# Editing a minibinder against a Mycobacteriaceae DUF2283 protein

The target was a DUF2283 domain-containing protein from Mycobacteriaceae.

Target sequence: MTRARIEVDHSARAAYIDLGTESRGVASTVEVSPTINVDLDEFGMAVGVELLSLSLRSLPLADLWAKCHFRDEHAALIEENLPAILELLAGGQVSSATQGETSSVGGFQLA

Starting minibinder: SLKRMSVEELFKIVTNYLIAKGVDPEVARAVLRDSKFRRMVNRIKKKVINSNLSDEEAMKEFLKEAFDLADKFVKKYRELFEEEKKELQ

Predicted structure:
Amino acid sequence: MTRARIEVDHSARAAYIDLGTESRGVASTVEVSPTINVDLDEFGMAVGVELLSLSLRSLPLADLWAKCHFRDEHAALIEENLPAILELLAGGQVSSATQGETSSVGGFQLA
Amino acid sequence: SLKRMSVEELFKIVTNYLIAKGVDPEVARAVLRDSKFRRMVNRIKKKVINSNLSDEEAMKEFLKEAFDLADKFVKKYRELFEEEKKELQ
């Protein structure tokens, strides 16, 4: 079981999928599209995915897998949680009764 | 212009800033490898590009915000490394 999670920052209109690795940091970043970046460790393995738009209706999984090296378990987690991820991007701020910019941050732990 | 610069080119600019300030290389490397720092820089770029600033104004605003952020992360890692030294004593 990984501790992968997604966090959405509604004020920045961006989200980040942290794949929960105990990595030694980000060595490089691949720009898969204008709105999607993948952070890689020093071995070229994906450790996170940044979504720079909350208006995404899908993720280009074929491009992600083709351009970046993901562990099989992480690719599976993204695929399994894709509907929940897209739902979070579209409206994950609604359930909070809290007001203000701090209430605009949401997220959940991928299984 | 800021729009045409790659993510890695922007991080090189931040690296050069930290070197010019005399930041310890170990600290600078830790900052530039921190995923939270990197995503916040990317979000600053997005914010500034989407503003109604000229190319020159956009670059100046990006650099101001990115360097301020880098300075905060330098302080974070200096404190972290100092704490690690104490735990080894």

All structures and binding effects described here are computed predictions that only experiments could confirm.

## Helix 3 and its neighbors

The first variant, R39L+R43F, ranked far lower than the starting design. On binder helix 3, Arg39 had formed a salt bridge with the target's Glu7 and rested against its Tyr16, while Arg43 had paired with the target's Asp9 and Glu50 and touched its Ala14. Leucine and phenylalanine offer neither charge nor side-chain hydrogen bonds, so they probably left those acidic groups without partners. No reliable bound structure emerged to show the new contacts.

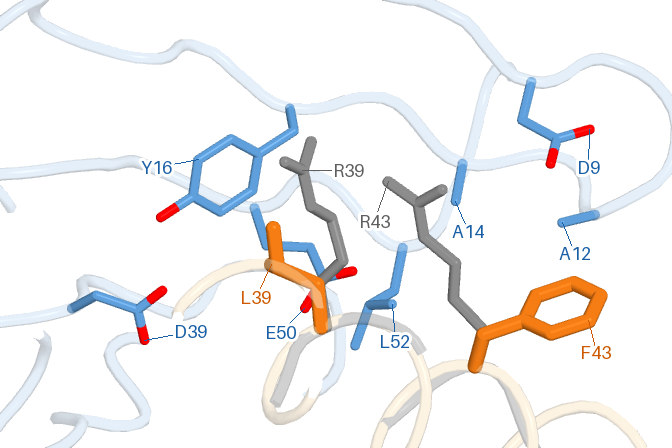
R39L+R43F laid onto the earlier design's pose near target Asp9, Tyr16 and Glu50, with old side chains gray, new ones orange and target residues blue. Throughout, dashed lines are the polar contacts of just the one model drawn; the description keeps to bonds found in a majority of the models.

R33W+R43N, also made from the starting design, was strongly disfavored by the calculation. Arg33, on binder helix 2, had lain along the target's Gly25, Val26 and Ala27, with a main-chain hydrogen bond to Val26 and a salt bridge to the target's Glu42. Tryptophan cannot replace that charge pairing, and asparagine at binder position 43 may have been too short to reach the target's acids. The variant could not be placed with confidence, and either edit could have been responsible.

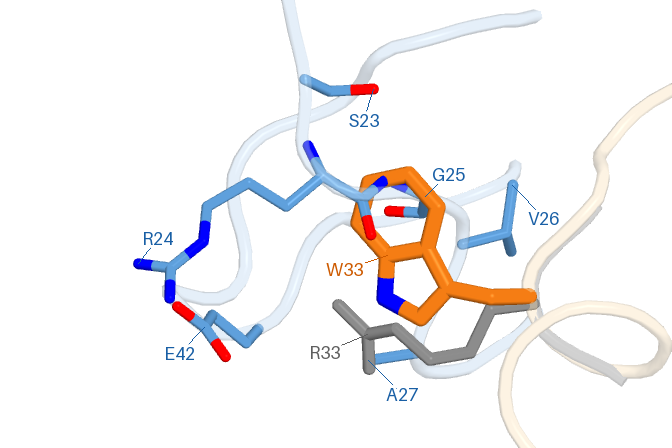
R33W overlaid on the earlier pose, beside target Gly25, Val26, Ala27 and Glu42.

V7D+R39K was predicted to weaken binding greatly, leaving the starting design as the current lead. Val7, on binder helix 1, had nestled against the target's Thr29 and Glu31, with a backbone hydrogen bond to the latter. Aspartate would bring a negative charge close to that glutamate, a plausible source of repulsion. Lysine kept the charge at binder position 39 but lacked arginine's broad, flat tip. Without a dependable model of the complex, both explanations remained tentative.

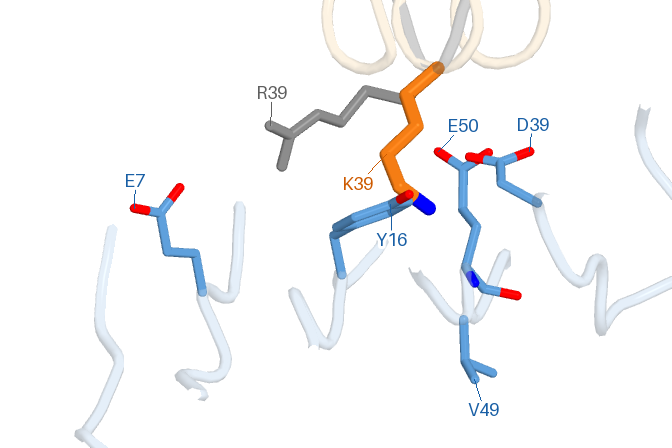
R39K superimposed on the earlier pose, with target Glu7, Tyr16 and Glu50.

R43H+K75A ranked higher than the starting design and became the current lead. Where binder Arg43 had made salt bridges with the target's Asp9 and Glu50, His43 hydrogen-bonded to Glu50 and leaned on the target's Ala12. A compact polar ring may suit this spot because it can engage an acid while fitting against a small hydrophobic side chain. Position 75, on binder helix 4, had no lasting target contact as lysine or alanine. The contacts pointed toward histidine as the source of the gain, but this variant did not separate the edits.

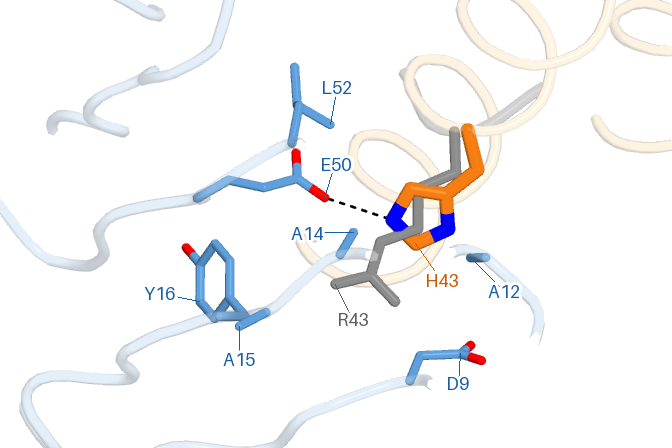
R43H among target Asp9, Ala12, Ala14 and Glu50.

## Helix 4 and the region around binder Lys46

Adding Y77K+F81V to the current lead was favored by the calculation. Both positions lie on binder helix 4, and neither engaged the target consistently before or after, so the contacts did not explain the gain. Replacing the aromatic side chains may have altered how the binder's own helices settled together. The current lead now carried R43H+K75A+Y77K+F81V.

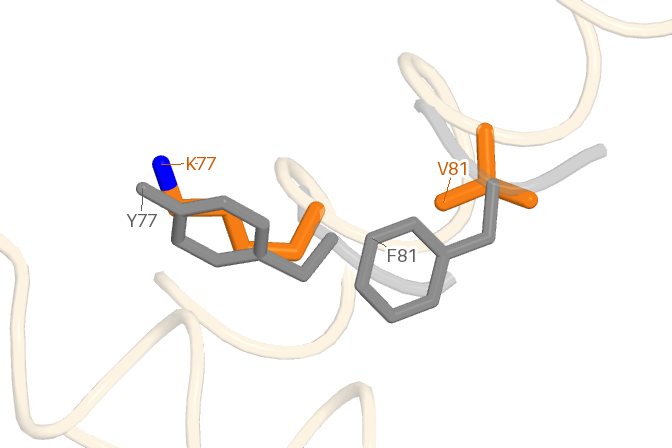
Y77K+F81V, with no target residue close enough to be drawn.

R33Q+K46R ranked far below this new lead. Lys46, on binder helix 3, had donated hydrogen bonds to the backbone of the target's Ala12, Arg13 and Leu52 while lying against Leu52. Lysine's small charged tip suits a cluster of backbone carbonyls, and arginine's wider group might not fit the same space. Glutamine at binder position 33 also removed the charge that had paired with the target's Glu42. No trustworthy binding arrangement was found.

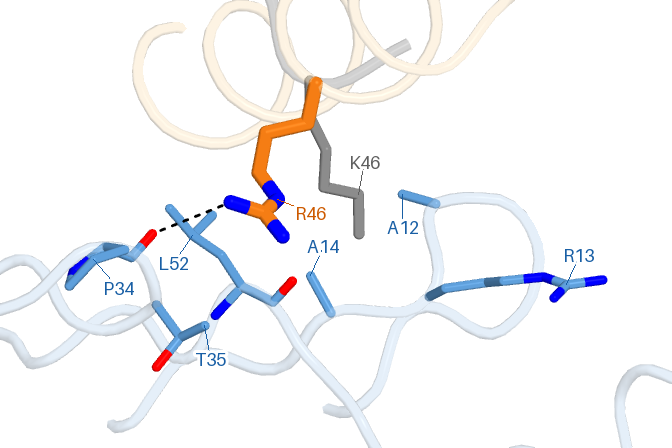
K46R near target Ala12, Arg13 and Leu52.

For K47F+I49V, the prediction was much weaker binding. Neither Lys47 nor Ile49, both on binder helix 3, had held a steady contact with the target, yet the variant had no well-defined bound position. Lost contacts could not account for this. One possibility is that the edits disturbed the binder's own packing and shifted its nearby Lys46.

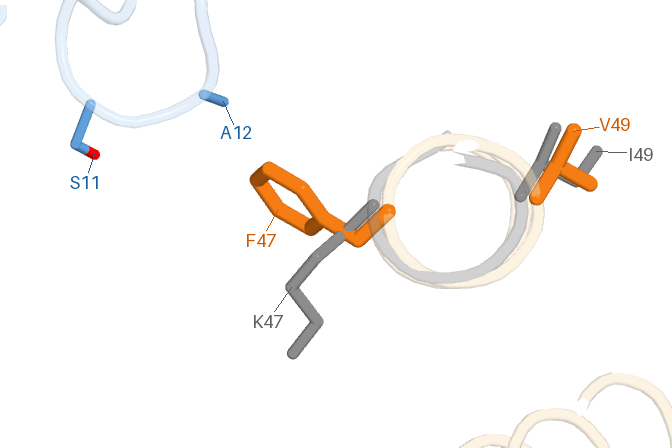
K47F+I49V with target Ser11 and Ala12.

The calculation strongly disfavored E8Q+K46Y. Glu8, on binder helix 1, had touched the target's Ser28 and hydrogen-bonded to the backbone of its Thr29. Glutamine could in principle keep such a bond, though without the charge. Tyrosine was the more drastic change, putting a bulky neutral ring where binder Lys46 had reached into the target's backbone carbonyls. That seemed the likelier cause, but the modelled complex was too uncertain to tell.

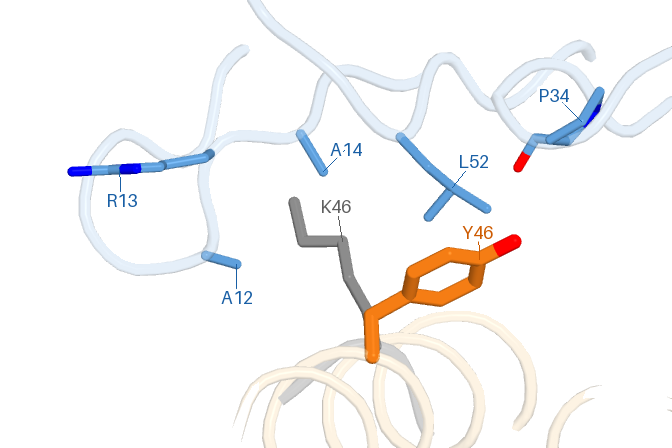
K46Y laid onto the earlier pose, next to target Ala12, Arg13 and Leu52.

## Around the target's Val26, Glu31 and Glu50

S35F+K45H ranked much lower than the current lead. Both residues sat on binder helix 3 at the margin of the interface: Ser35 had grazed the target's Tyr16 and Val26, and Lys45 had just reached the target's Glu31. A light contact does not guarantee spare room, and phenylalanine may have crowded a space that suited serine. Histidine would also reduce the positive charge near Glu31. The variant yielded no convincing complex in which to check either idea.

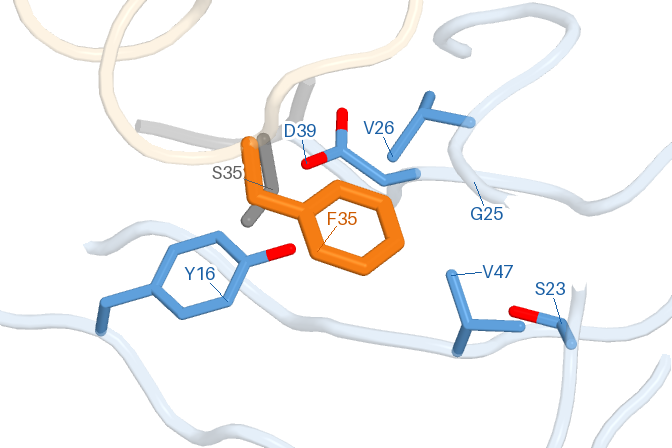
S35F overlaid on the earlier pose, near target Tyr16, Gly25 and Val26.

R33A+S35Y was predicted to weaken binding sharply. Alanine removed most of the binder side chain that had lain against the target's Val26 and Ala27 and reached its Glu42. Tyrosine again put a large ring in place of binder Ser35. The new contacts could not be established, and although the outcome was consistent with crowding at position 35, losing Arg33 might have been enough.

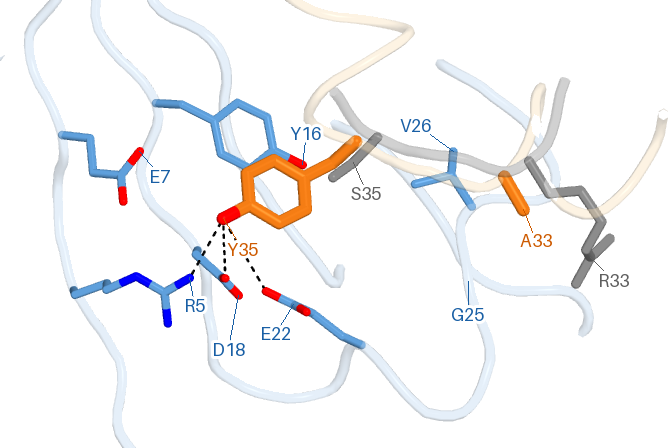
R33A+S35Y with target Tyr16, Gly25 and Val26.

V7S+R33Q fell far below the current lead in the ranking. Here the model did show the new contacts. Binder Ser7 kept the backbone hydrogen bond to the target's Glu31 and added a side-chain bond to it, but lost valine's packing against the target's Thr29 and Glu31. Binder Gln33 retained the main-chain bond and packing with the target's Val26, while the contact with its Ala27 and the salt bridge to its Glu42 disappeared. Preserved backbone bonds and an added polar contact apparently could not make up for the lost packing and charge pairing.

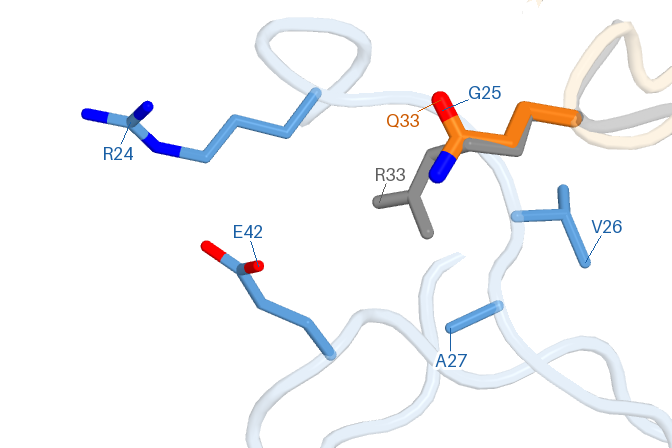
R33Q beside target Val26, Ala27 and Glu42.

L32V+H43D was heavily disfavored by the calculation. In the current lead, binder His43 sat against the target's Ala12 and Ala14 and hydrogen-bonded to its Glu50. Aspartate would add a negative charge near both Glu50 and the target's Asp9, making repulsion a reasonable inference, though no credible bound structure was obtained. Binder Leu32 had only brushed the target's Val26, but valine is less suited to helices and could also have unsettled helix 2.

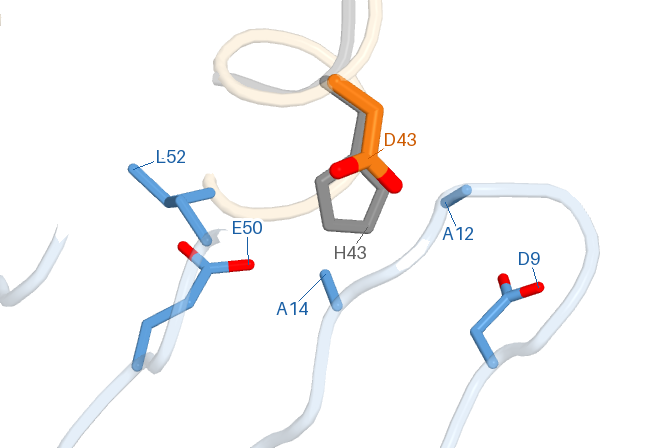
H43D superimposed on the earlier pose, among target Asp9, Ala12, Ala14 and Glu50.

## Helix 1 and the target's stretch from Val26 to Glu31

With E8Y+R33Y, predicted binding weakened greatly. The edits exchanged charged binder residues for aromatic ones, removing the Glu8 carboxylate that had bonded to the backbone of the target's Thr29 and the Arg33 charge that had met the target's Glu42. Tyrosine can form hydrogen bonds, but its rigid ring would probably hold the hydroxyl in a different place. The calculation did not settle on a reliable binding geometry.

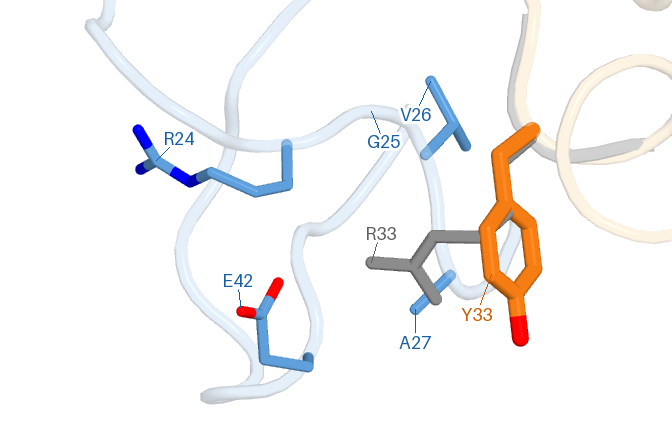
R33Y laid onto the earlier pose, with target Val26, Ala27 and Glu42.

F11W+R33K ranked far lower than the current lead. Phe11, on binder helix 1, had made only glancing contact with the target's Thr29, and the larger tryptophan may have disrupted local packing. Lysine preserved the charge at binder position 33, but its shorter reach may have made it harder to lie along the target's Val26 and Ala27 and still meet its Glu42. The variant's placement was uncertain, and keeping the charge was not sufficient in this pairing.

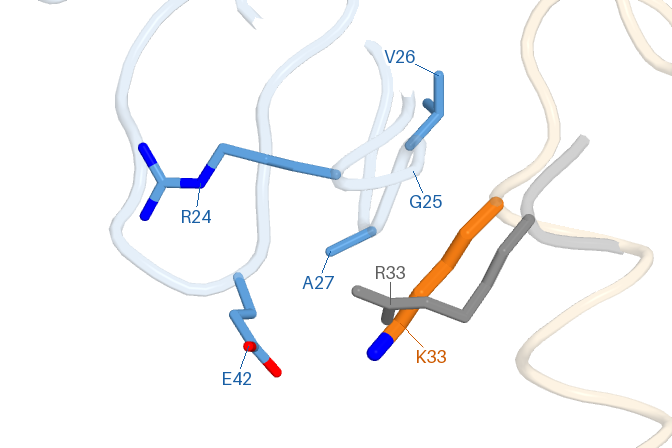
R33K near target Val26, Ala27 and Glu42.

L10I+A75K ranked about level with the current lead and was not carried forward. Neither position 10 on binder helix 1 nor position 75 on helix 4 had a persistent target contact before or after the edits. Restoring Lys75 at no apparent cost suggested that His43 had driven the earlier gain from R43H+K75A, although the accompanying L10I kept this from being a clean test.

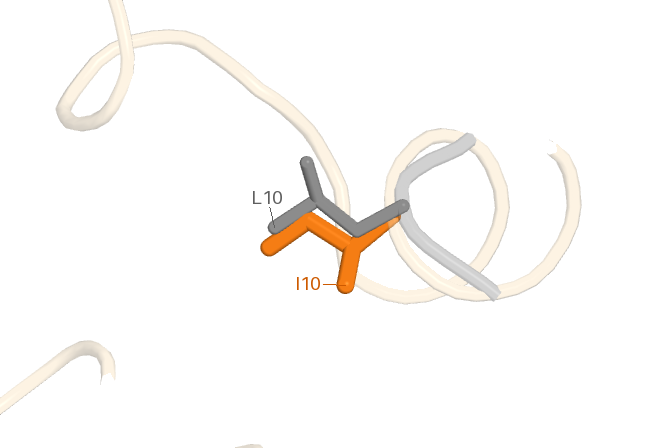
L10I, with no target residue near enough to be drawn.

V7K+E8H was disfavored by a wide margin. Together, binder Val7 and Glu8 had held helix 1 against the target strand bearing Ser28, Thr29 and Glu31. Lysine might look like a good partner for Glu31, but its long, flexible chain may be a poor substitute for valine's compact packing. Histidine, in turn, might not reproduce glutamate's bond to the target backbone. The predicted complex was too doubtful to reveal what either new residue did.

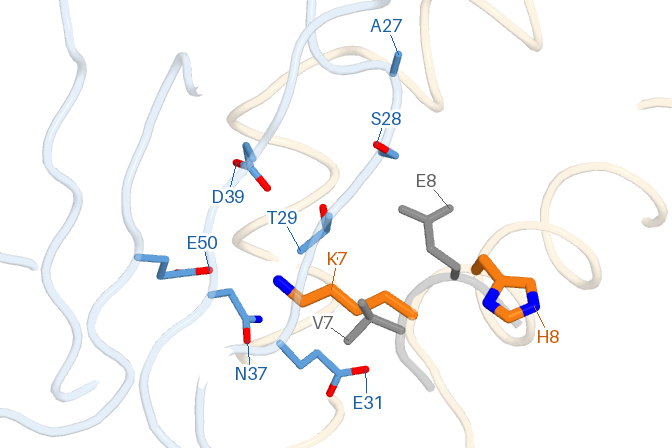
V7K+E8H overlaid on the earlier pose, beside target Ser28, Thr29 and Glu31.

R38H+R39M was predicted to bind much more weakly than the current lead. On binder helix 3, Arg38 had rested on the target's Val26 and hydrogen-bonded to its Thr29, a span that histidine may be too short to cover. In the current lead, binder Arg39 lay against the target's Tyr16 and Glu50, without its original salt bridge to the target's Glu7. Methionine could supply packing but no positive charge for these acidic surroundings. No secure placement was found, and the effects of the edits could not be separated.

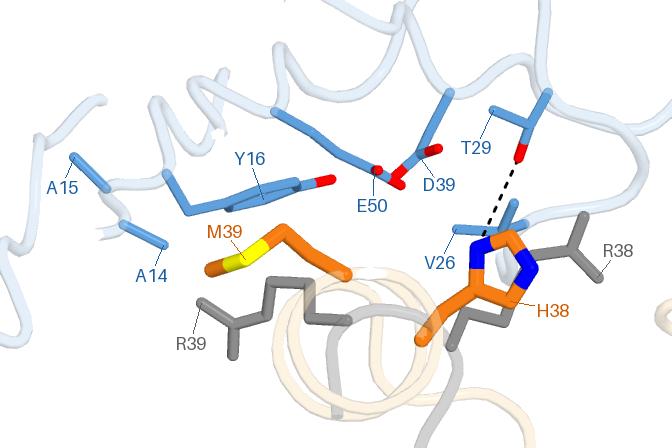
R38H+R39M with target Tyr16, Val26, Thr29 and Glu50.

## The interface as a whole

The best design overall carried R43H+K75A+Y77K+F81V. It ranked far higher than the starting design, and its interface was predicted with confidence.

Final minibinder: SLKRMSVEELFKIVTNYLIAKGVDPEVARAVLRDSKFRRMVNHIKKKVINSNLSDEEAMKEFLKEAFDLADKFVAKKRELVEEEKKELQ

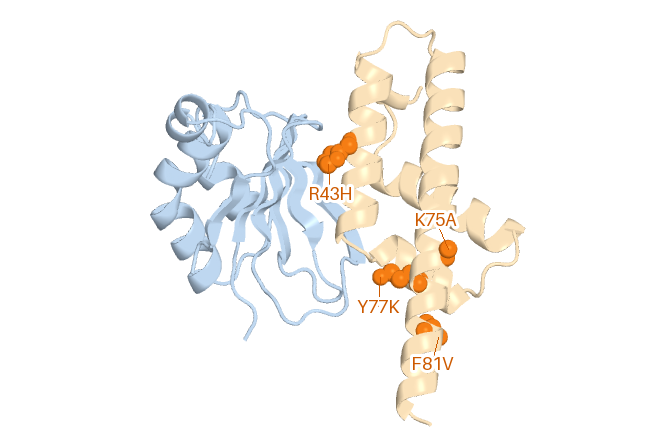
The whole final complex, with the target pale blue, the binder pale orange and the side chains that differ from the start as orange spheres.

The predictions favored a binder that met this target's exposed backbone and acidic side chains with well-placed polar groups, supported by compact packing. Because every variant combined edits, the preferences at single positions are inferences. On binder helix 1, the favored pattern was a small hydrophobic Val7 against the target's Thr29 and Glu31, with Glu8 accepting a hydrogen bond from the Thr29 backbone. On helix 2, it was Arg33, long enough to lie along the target's Val26 and Ala27 and pair with its Glu42.

On binder helix 3, the predictions favored long, positive side chains at Arg38 and Arg39, hydrogen-bonding partners for the target's Glu50 at Asn42 (never edited) and His43, and the slender Lys46 reaching the backbone of the target's Ala12, Arg13 and Leu52. Away from the interface, binder Lys77 and Val81 were favored as a pair, for reasons the contacts did not reveal.

The calculation disfavored variants that put aspartate near the target's acids at binder positions 7 or 43, added bulky aromatics at 8, 11, 33, 35, 46 or 47, or traded the helix 3 arginines for hydrophobic residues. Even variants containing a swap between lysine and arginine at 33, 39 or 46 ranked far lower, suggesting that this target asks for a particular reach and shape as well as a matching charge.